# Fitting a nanobody to a HicA toxin

A valine on a target helix sits at the center of this binding site, with hydrophobic neighbors and a pair of aspartates close by. The target is a HicA family toxin from a type II toxin-antitoxin system, and the binder is a 117-residue nanobody.

Target sequence: MLRPADPRKVVRVLSDLGFSCTRKRGSHLIMQHPDGRTTVIPFHSGEEIQRGLLRSIINDVGIDKDVFVSLLQGE

Starting nanobody: QLQLVESGGGLVQAGGSLRLSCTASGSPNWMGWFRQGPGKEREFVASISVSDGSTYYVDSVKGRFTISRDNAKNTLYLQMNSLKSEDTAVYYCAAIVVTSTSLTDHWGKGTRVTVSS

Structure prediction before any mutation:
């Protein structure tokens, strides 16, 4: 079951997986992997990423949901 | 293509011990164990970062299970002590491979652990 996540941990996990921030649109970070995968992270102080958006981010990343969640917990 | 092969599962009485092994055909960046009990969702058990050796455990196994890795053999271990009936599950080895051009996750077929009361 997905829980709301700290965007700082999400960005760190994405960086560990080879994504980098290539563009910022307001408070939204555009994170891209060299293989062409792209996702968007809302990065507001004090705001968690809710389950629906987190699921979308995990889908964009393209690895198993349970593996991604375990990486978040290890941060 | 990275392949993961688990072994070491079996039937054991409560209070007993088992050691699971997972041999990888390459050098992943992260490895971990997951398990799926009867009628339950798959859950995280333990993981190890290959680069710095950091380990993480789900609370229910802390103090009872130990994850380790033999870098020379690309083999991940899970030492399971003080086993409980709640530990009955198929245990899966998982890994992440990150290269300059790819990101992939890989899974073994699983090894069954049955803990009799």
């Amino acid at each position: 079951m997905l829980r709301p996540a700290d965007p700082r941990k999400v960005v760190r996990v994405l960086s560990d997986l080879g994504f980098s921030c290539t563009r910022k649109r307001g408070s939204h970070l555009i994170m891209q992997h060299p293989d062409g995968r792209t996702t968007v992270i809302p990065f507001h102080s004090g705001e968690e990423i809710q389950r629906g958006l987190l699921r979308s981010i995990i889908n964009d990343v393209g690895i198993d949901k349970d593996v991604f969640v375990s990486l978040l917990q290890g941060e | 293509q990275l392949q993961l092969v688990e072994s070491g599962g079996g039937l054991v009485q409560a209070g007993g011990s088992l050691r699971l092994s997972c041999t990888a055909s390459g050098s992943p960046n992260w490895m971990g164990w997951f398990r799926q009990g009867p009628g339950k969702e798959r859950e995280f058990v333990a993981s190890i970062s290959v680069s710095d050796g950091s380990t993480y455990y789900v609370d229910s196994v802390k103090g009872r299970f130990t994850i380790s890795r033999d870098n020379a053999k690309n083999t991940l271990y899970l030492q399971m002590n003080s086993l409980k009936s709640e530990d009955t599950a198929v245990y899966y080895c998982a890994a992440i491979v990150v290269t300059s051009t790819s990101l992939t996750d890989h899974w073994g077929k699983g090894t069954r652990v049955t803990v009799s009361s």

All structures and binding changes here are computed predictions, not laboratory observations. Numbering runs sequentially along each chain, with no antibody scheme.

That valine, target V67, starts out surrounded by the binder's W30, F34, I96 and W107, while binder R42 forms salt bridges with target D64 and D66. Every mutation is made in the best nanobody so far, called the template.

## S100→P

How does S100→P alter the interaction with the target? The predicted interaction is essentially unaltered. Serine and proline both only graze target P34, so there seems little to gain or lose, and the template keeps serine.

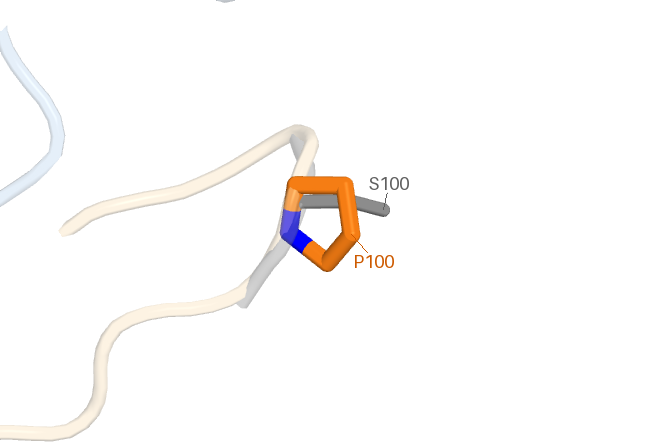
S100→P, with the old side chain gray and the new one orange; target residues, blue in other close-ups, are too distant to appear. Throughout, dashed lines are the polar contacts of just the one model drawn; some don't hold up in repeat predictions, and the text doesn't count them.

## V98→E and D105→N

Is a variant with V98→E and D105→N expected to keep, gain or lose binding? It is likely to lose a great deal, and cannot be placed reliably on the target. In the template, V98 rests against target L17 and D105 against target I63. A charge beside leucine may be costly, but either mutation could be responsible.

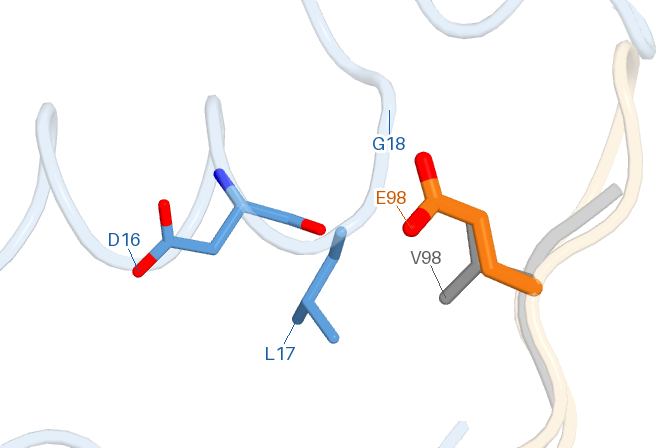
V98→E, overlaid on the template's pose, with target D16, L17 and G18.

## W30→I and D105→L

How does W30→I with D105→L stack up against the template? It falls far behind in predicted binding, with no dependable bound structure. Leucine removes a negative charge near target D64, which looks helpful, but the variant also gives up the tryptophan covering target V67 and L71.

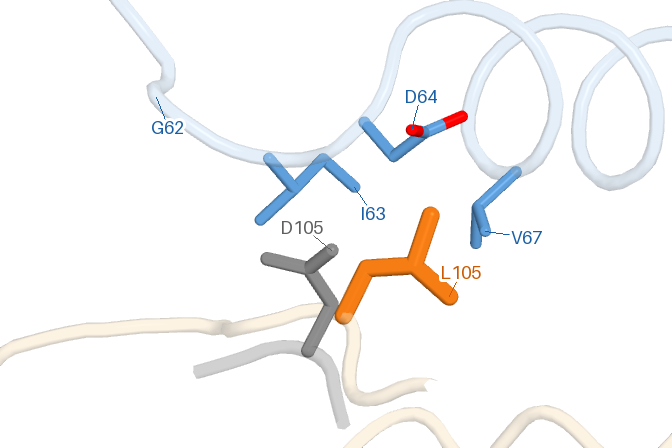
D105→L, overlaid on the template's pose, with target G62, I63, D64 and V67.

## W30→I

Would you regret ordering W30→I alone? Probably, since predicted binding gets far worse and the pose becomes uncertain even with D105 intact. Isoleucine is hydrophobic, but presumably too small to span target V67 and L71 as the broad indole ring does.

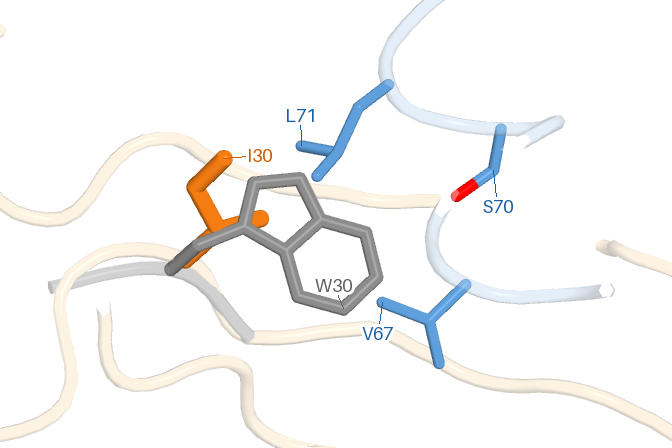
W30→I, overlaid on the template's pose, with target V67, S70 and L71.

## D105→K

How would you describe the impact of D105→K? Strongly negative, according to the prediction. Binder D105 lies near the like charge of target D64, so lysine seems a natural partner, yet no convincing complex emerges. Aspartate's fit against target I63 may matter more than charge pairing.

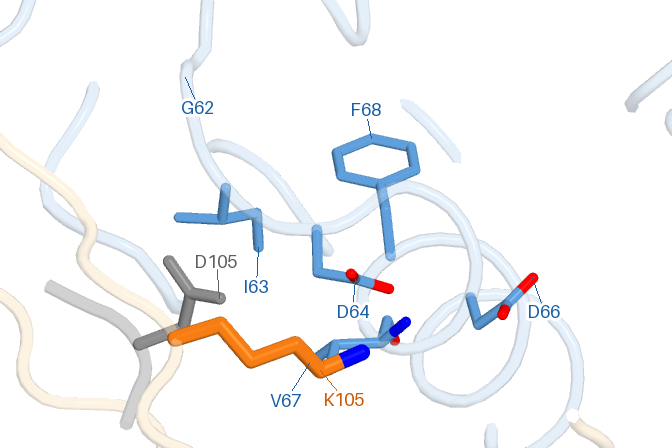
D105→K, overlaid on the template's pose, with target residues including I63, D64 and D66.

## S102→E and L103→F

Should you prioritize S102→E with L103→F? No, predicted binding falls and the placement is doubtful. Binder S102 only brushes target H33 and D35, while L103 nestles among target L17, H33 and I63. Glutamate might repel D35, or phenylalanine might crowd the pocket.

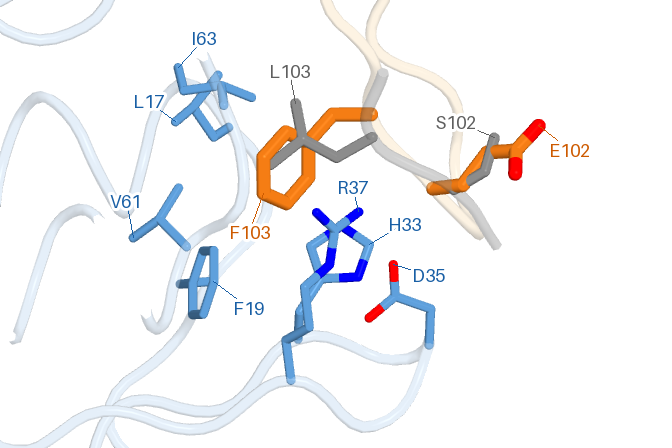
S102→E and L103→F, with target residues including L17, H33, D35 and I63.

## S49→R

What does S49→R do to the interaction? It enhances it in the model, and this variant becomes the template. Serine has no lasting contact, whereas the long, positive arginine reaches target E75 to form a salt bridge, the likely source of the gain. Binder Y56 also picks up contact with target Q73 and loses its hydrogen bond to the backbone of target G74.

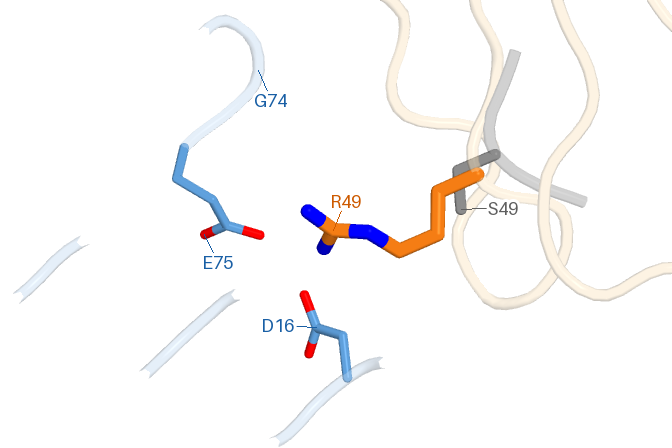
S49→R, with target D16, G74 and E75.

## V98→I and L103→I

Should V98→I with L103→I keep, gain or lose binding? It is expected to keep it, and the template stays. Binder I98 meets target L17 as valine does. I103 trades target I63 for F19 and retains the backbone hydrogen bond to target R37. Binder I96 and D105 add contacts, without a net benefit.

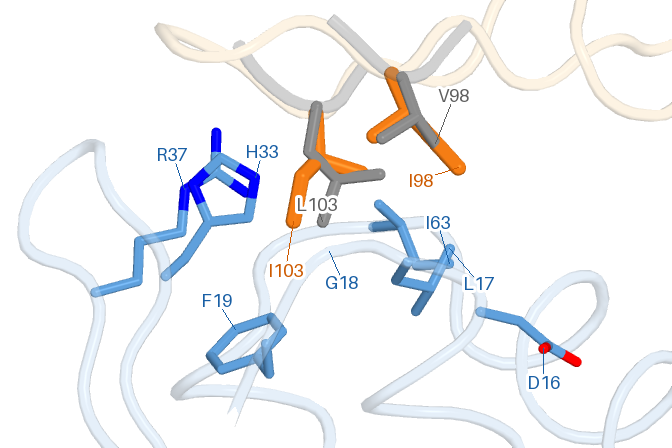
V98→I and L103→I, with target residues including L17, F19, H33 and R37.

## W30→L and S100→I

Where does W30→L with S100→I stand against the template? Far behind in predicted binding, and without a trustworthy pose. Since binder S100 hardly reaches target P34, losing the ring over target V67 and L71 is the likelier cause, though it is not isolated here.

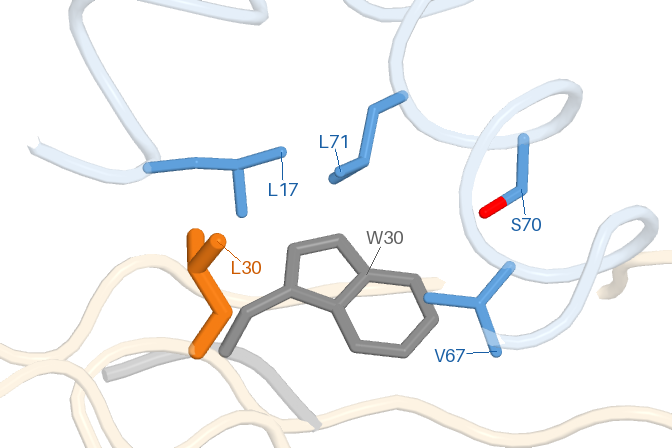
W30→L, with target L17, V67, S70 and L71.

## R49→K and L103→V

Is R49→K with L103→V an order you would regret? Not really, as predicted binding is about unchanged, though neither mutation is carried forward. Lysine forms its salt bridge with target D16 instead of E75. The smaller valine loses some packing but retains target L17 and the backbone hydrogen bond to target R37.

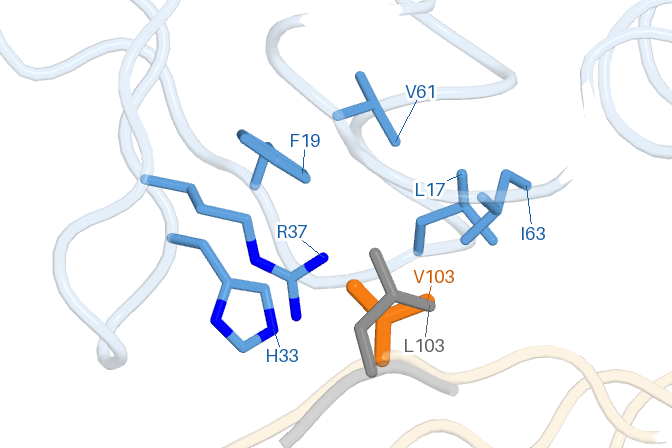
L103→V, with target residues including L17, H33, R37 and I63.

## I96→E and L103→M

What impact do I96→E and L103→M have? A strongly negative one is predicted, with no settled binding position. Binder I96 lies against target V67, where burying a carboxylate is probably expensive. Methionine may also disturb leucine's fit among target L17, H33, R37 and I63.

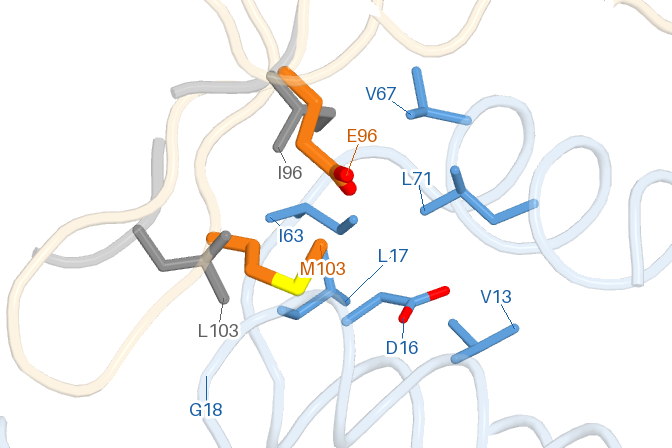
I96→E and L103→M, overlaid on the template's pose, with target residues including L17, I63 and V67.

## W30→S and T99→L

Does W30→S with T99→L deserve priority? No, computed binding drops sharply and the pose is unreliable. Small, polar serine can hardly replace tryptophan over target V67 and L71. Binder T99 only skims target H33, and its mutation's share of the loss is unknown.

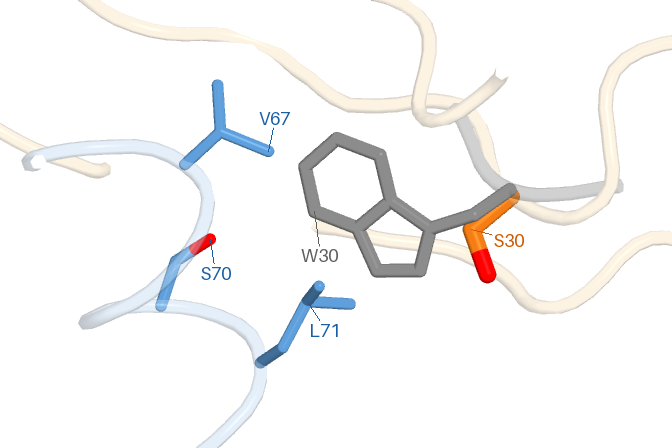
W30→S, overlaid on the template's pose, with target V67, S70 and L71.

## W30→D

How does W30→D change the interaction? The modelled interaction is greatly diminished, leaving no credible complex. Aspartate removes the ring and would bring a charge to target V67 and L71, which offer nothing to pair with it.

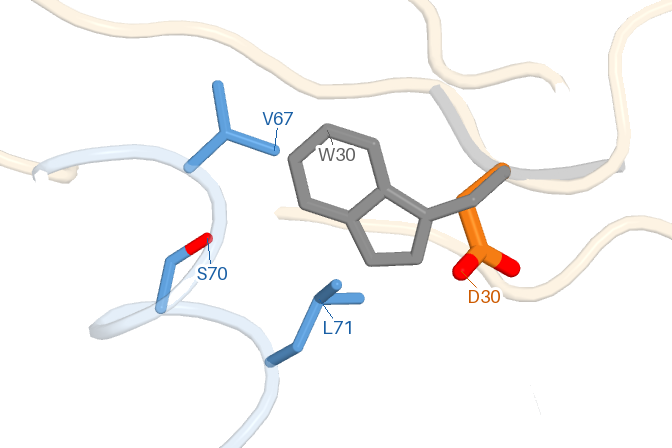
W30→D, overlaid on the template's pose, with target V67, S70 and L71.

## I96→A and L103→Q

Is binding kept, gained or lost with I96→A and L103→Q? A large loss is expected, and the placement is uncertain. Alanine shortens the side chain that reaches target V67, while glutamine brings a polar amide toward target L17 and I63. Either could undermine hydrophobic packing.

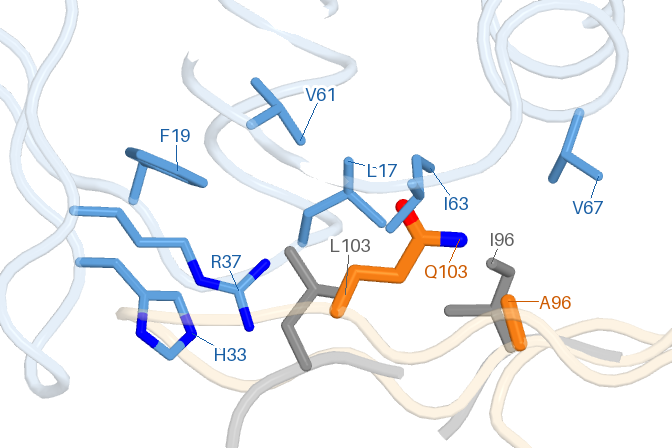
I96→A and L103→Q, overlaid on the template's pose, with target residues including L17, H33, I63 and V67.

## Y56→W and I96→T

How does Y56→W with I96→T compare with the template? It trails far behind in predicted binding and lacks a dependable pose. Tryptophan adds bulk where tyrosine meets target Q73 and G74, and threonine puts a hydroxyl beside target V67. Their effects cannot be separated.

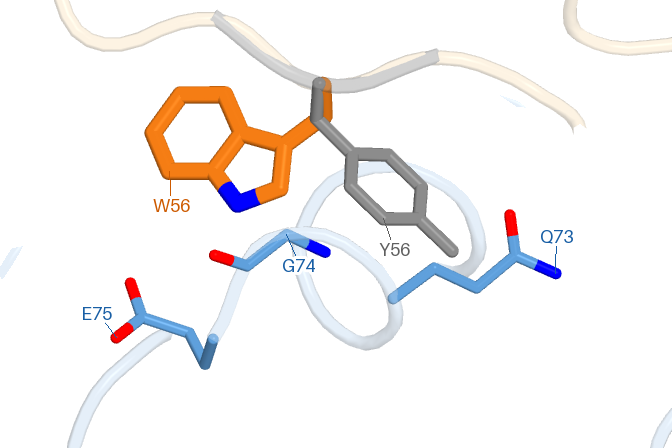
Y56→W, overlaid on the template's pose, with target Q73, G74 and E75.

## I96→L and T104→S

Would you be sorry to have ordered I96→L with T104→S? No, predicted binding improves greatly, and both mutations enter the template. Isoleucine touches only target V67, whereas leucine, branching farther from the backbone, reaches I63, V67 and L71. Binder position 104 has no steady contact before or after, so leucine's fit is a plausible explanation, although neither mutation is tested alone.

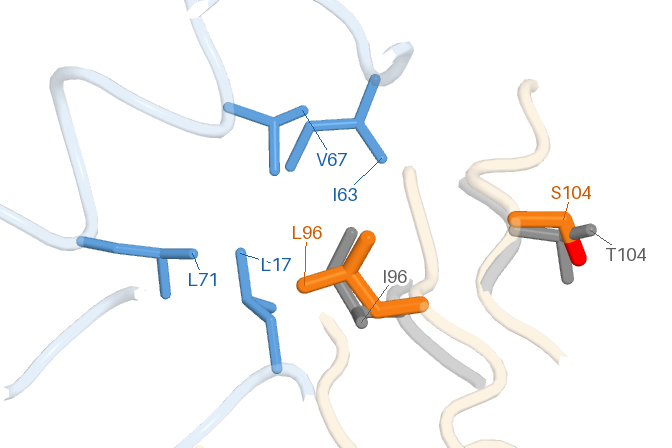
I96→L and T104→S, with target L17, I63, V67 and L71.

## L96→R and S102→D

What is the effect of L96→R with S102→D? Severely negative in the model, which finds no reliable complex. Arginine would push a charge into leucine's place among target I63, V67 and L71. Aspartate, replacing a serine that grazes target H33 and D35, might add repulsion from D35.

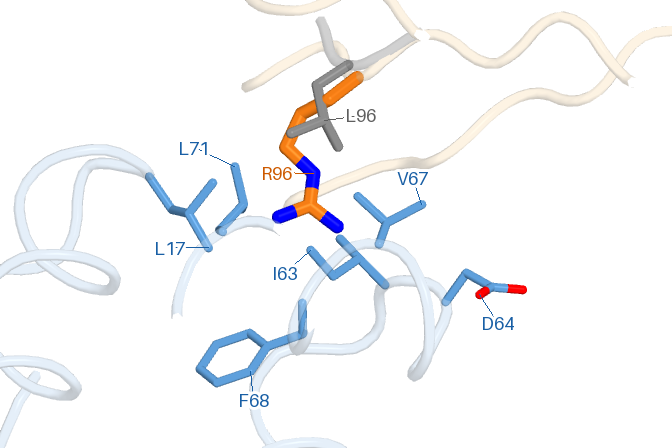
L96→R, overlaid on the template's pose, with target residues including I63, V67 and L71.

## N29→S and V98→I

Should N29→S with V98→I be a priority to make? Yes, predicted binding rises, and this variant becomes the template. Binder position 98 leans on target L17 either way, and position 29 has no persistent contact, so the contacts do not explain the gain. V98→I gives no benefit when paired with L103→I, and neither mutation can take the credit here.

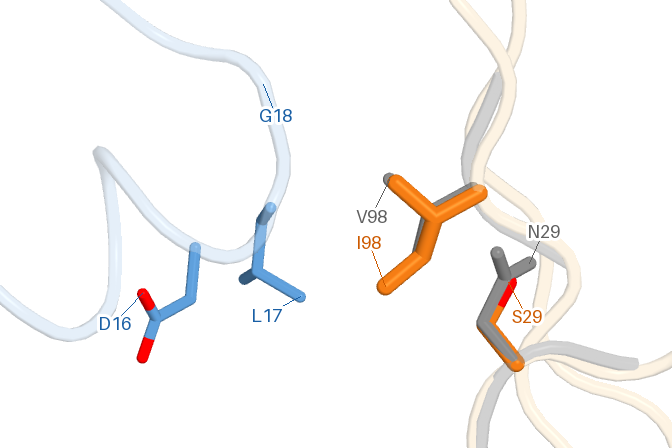
N29→S and V98→I, with target D16, L17 and G18.

## D105→Y

How does D105→Y affect the interaction? It is predicted to diminish it greatly, leaving the pose in doubt. In this template, D105 fits against target I63 and D64 and hydrogen bonds to the D64 backbone. Bulky tyrosine probably cannot reproduce that close arrangement.

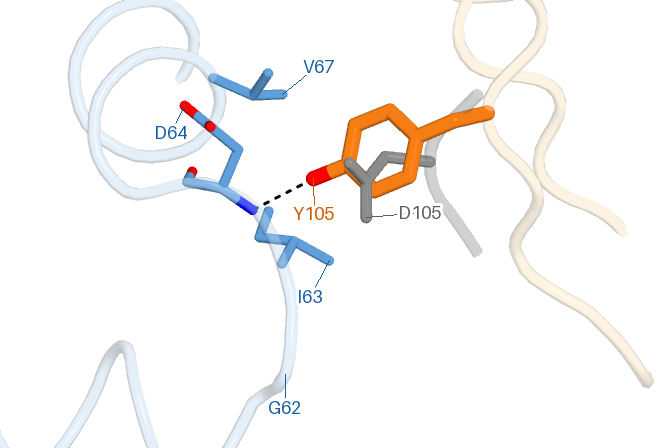
D105→Y, with target G62, I63, D64 and V67.

## What this target wants from a binder

The best design carries N29→S, S49→R, I96→L, V98→I and T104→S. It is predicted to bind far better than the starting nanobody, with a confidently modelled interface.

Final nanobody: QLQLVESGGGLVQAGGSLRLSCTASGSPSWMGWFRQGPGKEREFVASIRVSDGSTYYVDSVKGRFTISRDNAKNTLYLQMNSLKSEDTAVYYCAALVITSTSLSDHWGKGTRVTVSS

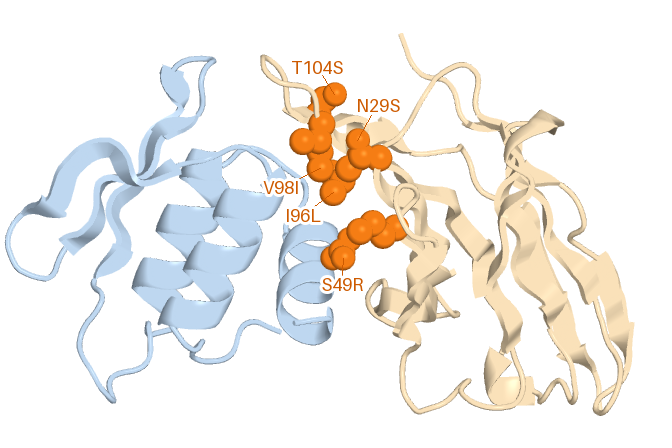
The final complex, with the target pale blue, the binder pale orange and the mutated side chains as orange spheres.

The predictions favor hydrophobic cover for target I63, V67 and L71, supplied by tryptophan at binder position 30 and leucine at 96. Beside target L17 they favor aliphatic side chains at binder positions 98 and 103, with isoleucine and valine apparently tolerated in place of L103.

Binder F34, F44, Y56 and W107 add aromatic contacts, and R42 pairs with target D64 and D66, though of these only Y56 is ever varied. A positive residue at binder position 49 appears useful, although its salt bridge is not among the final design's contacts. Aspartate is favored at 105 despite the neighboring like charge.

The predictions argue against replacing binder W30 or D105, and against small, polar or charged residues at 96, although that last warning rests on paired mutations.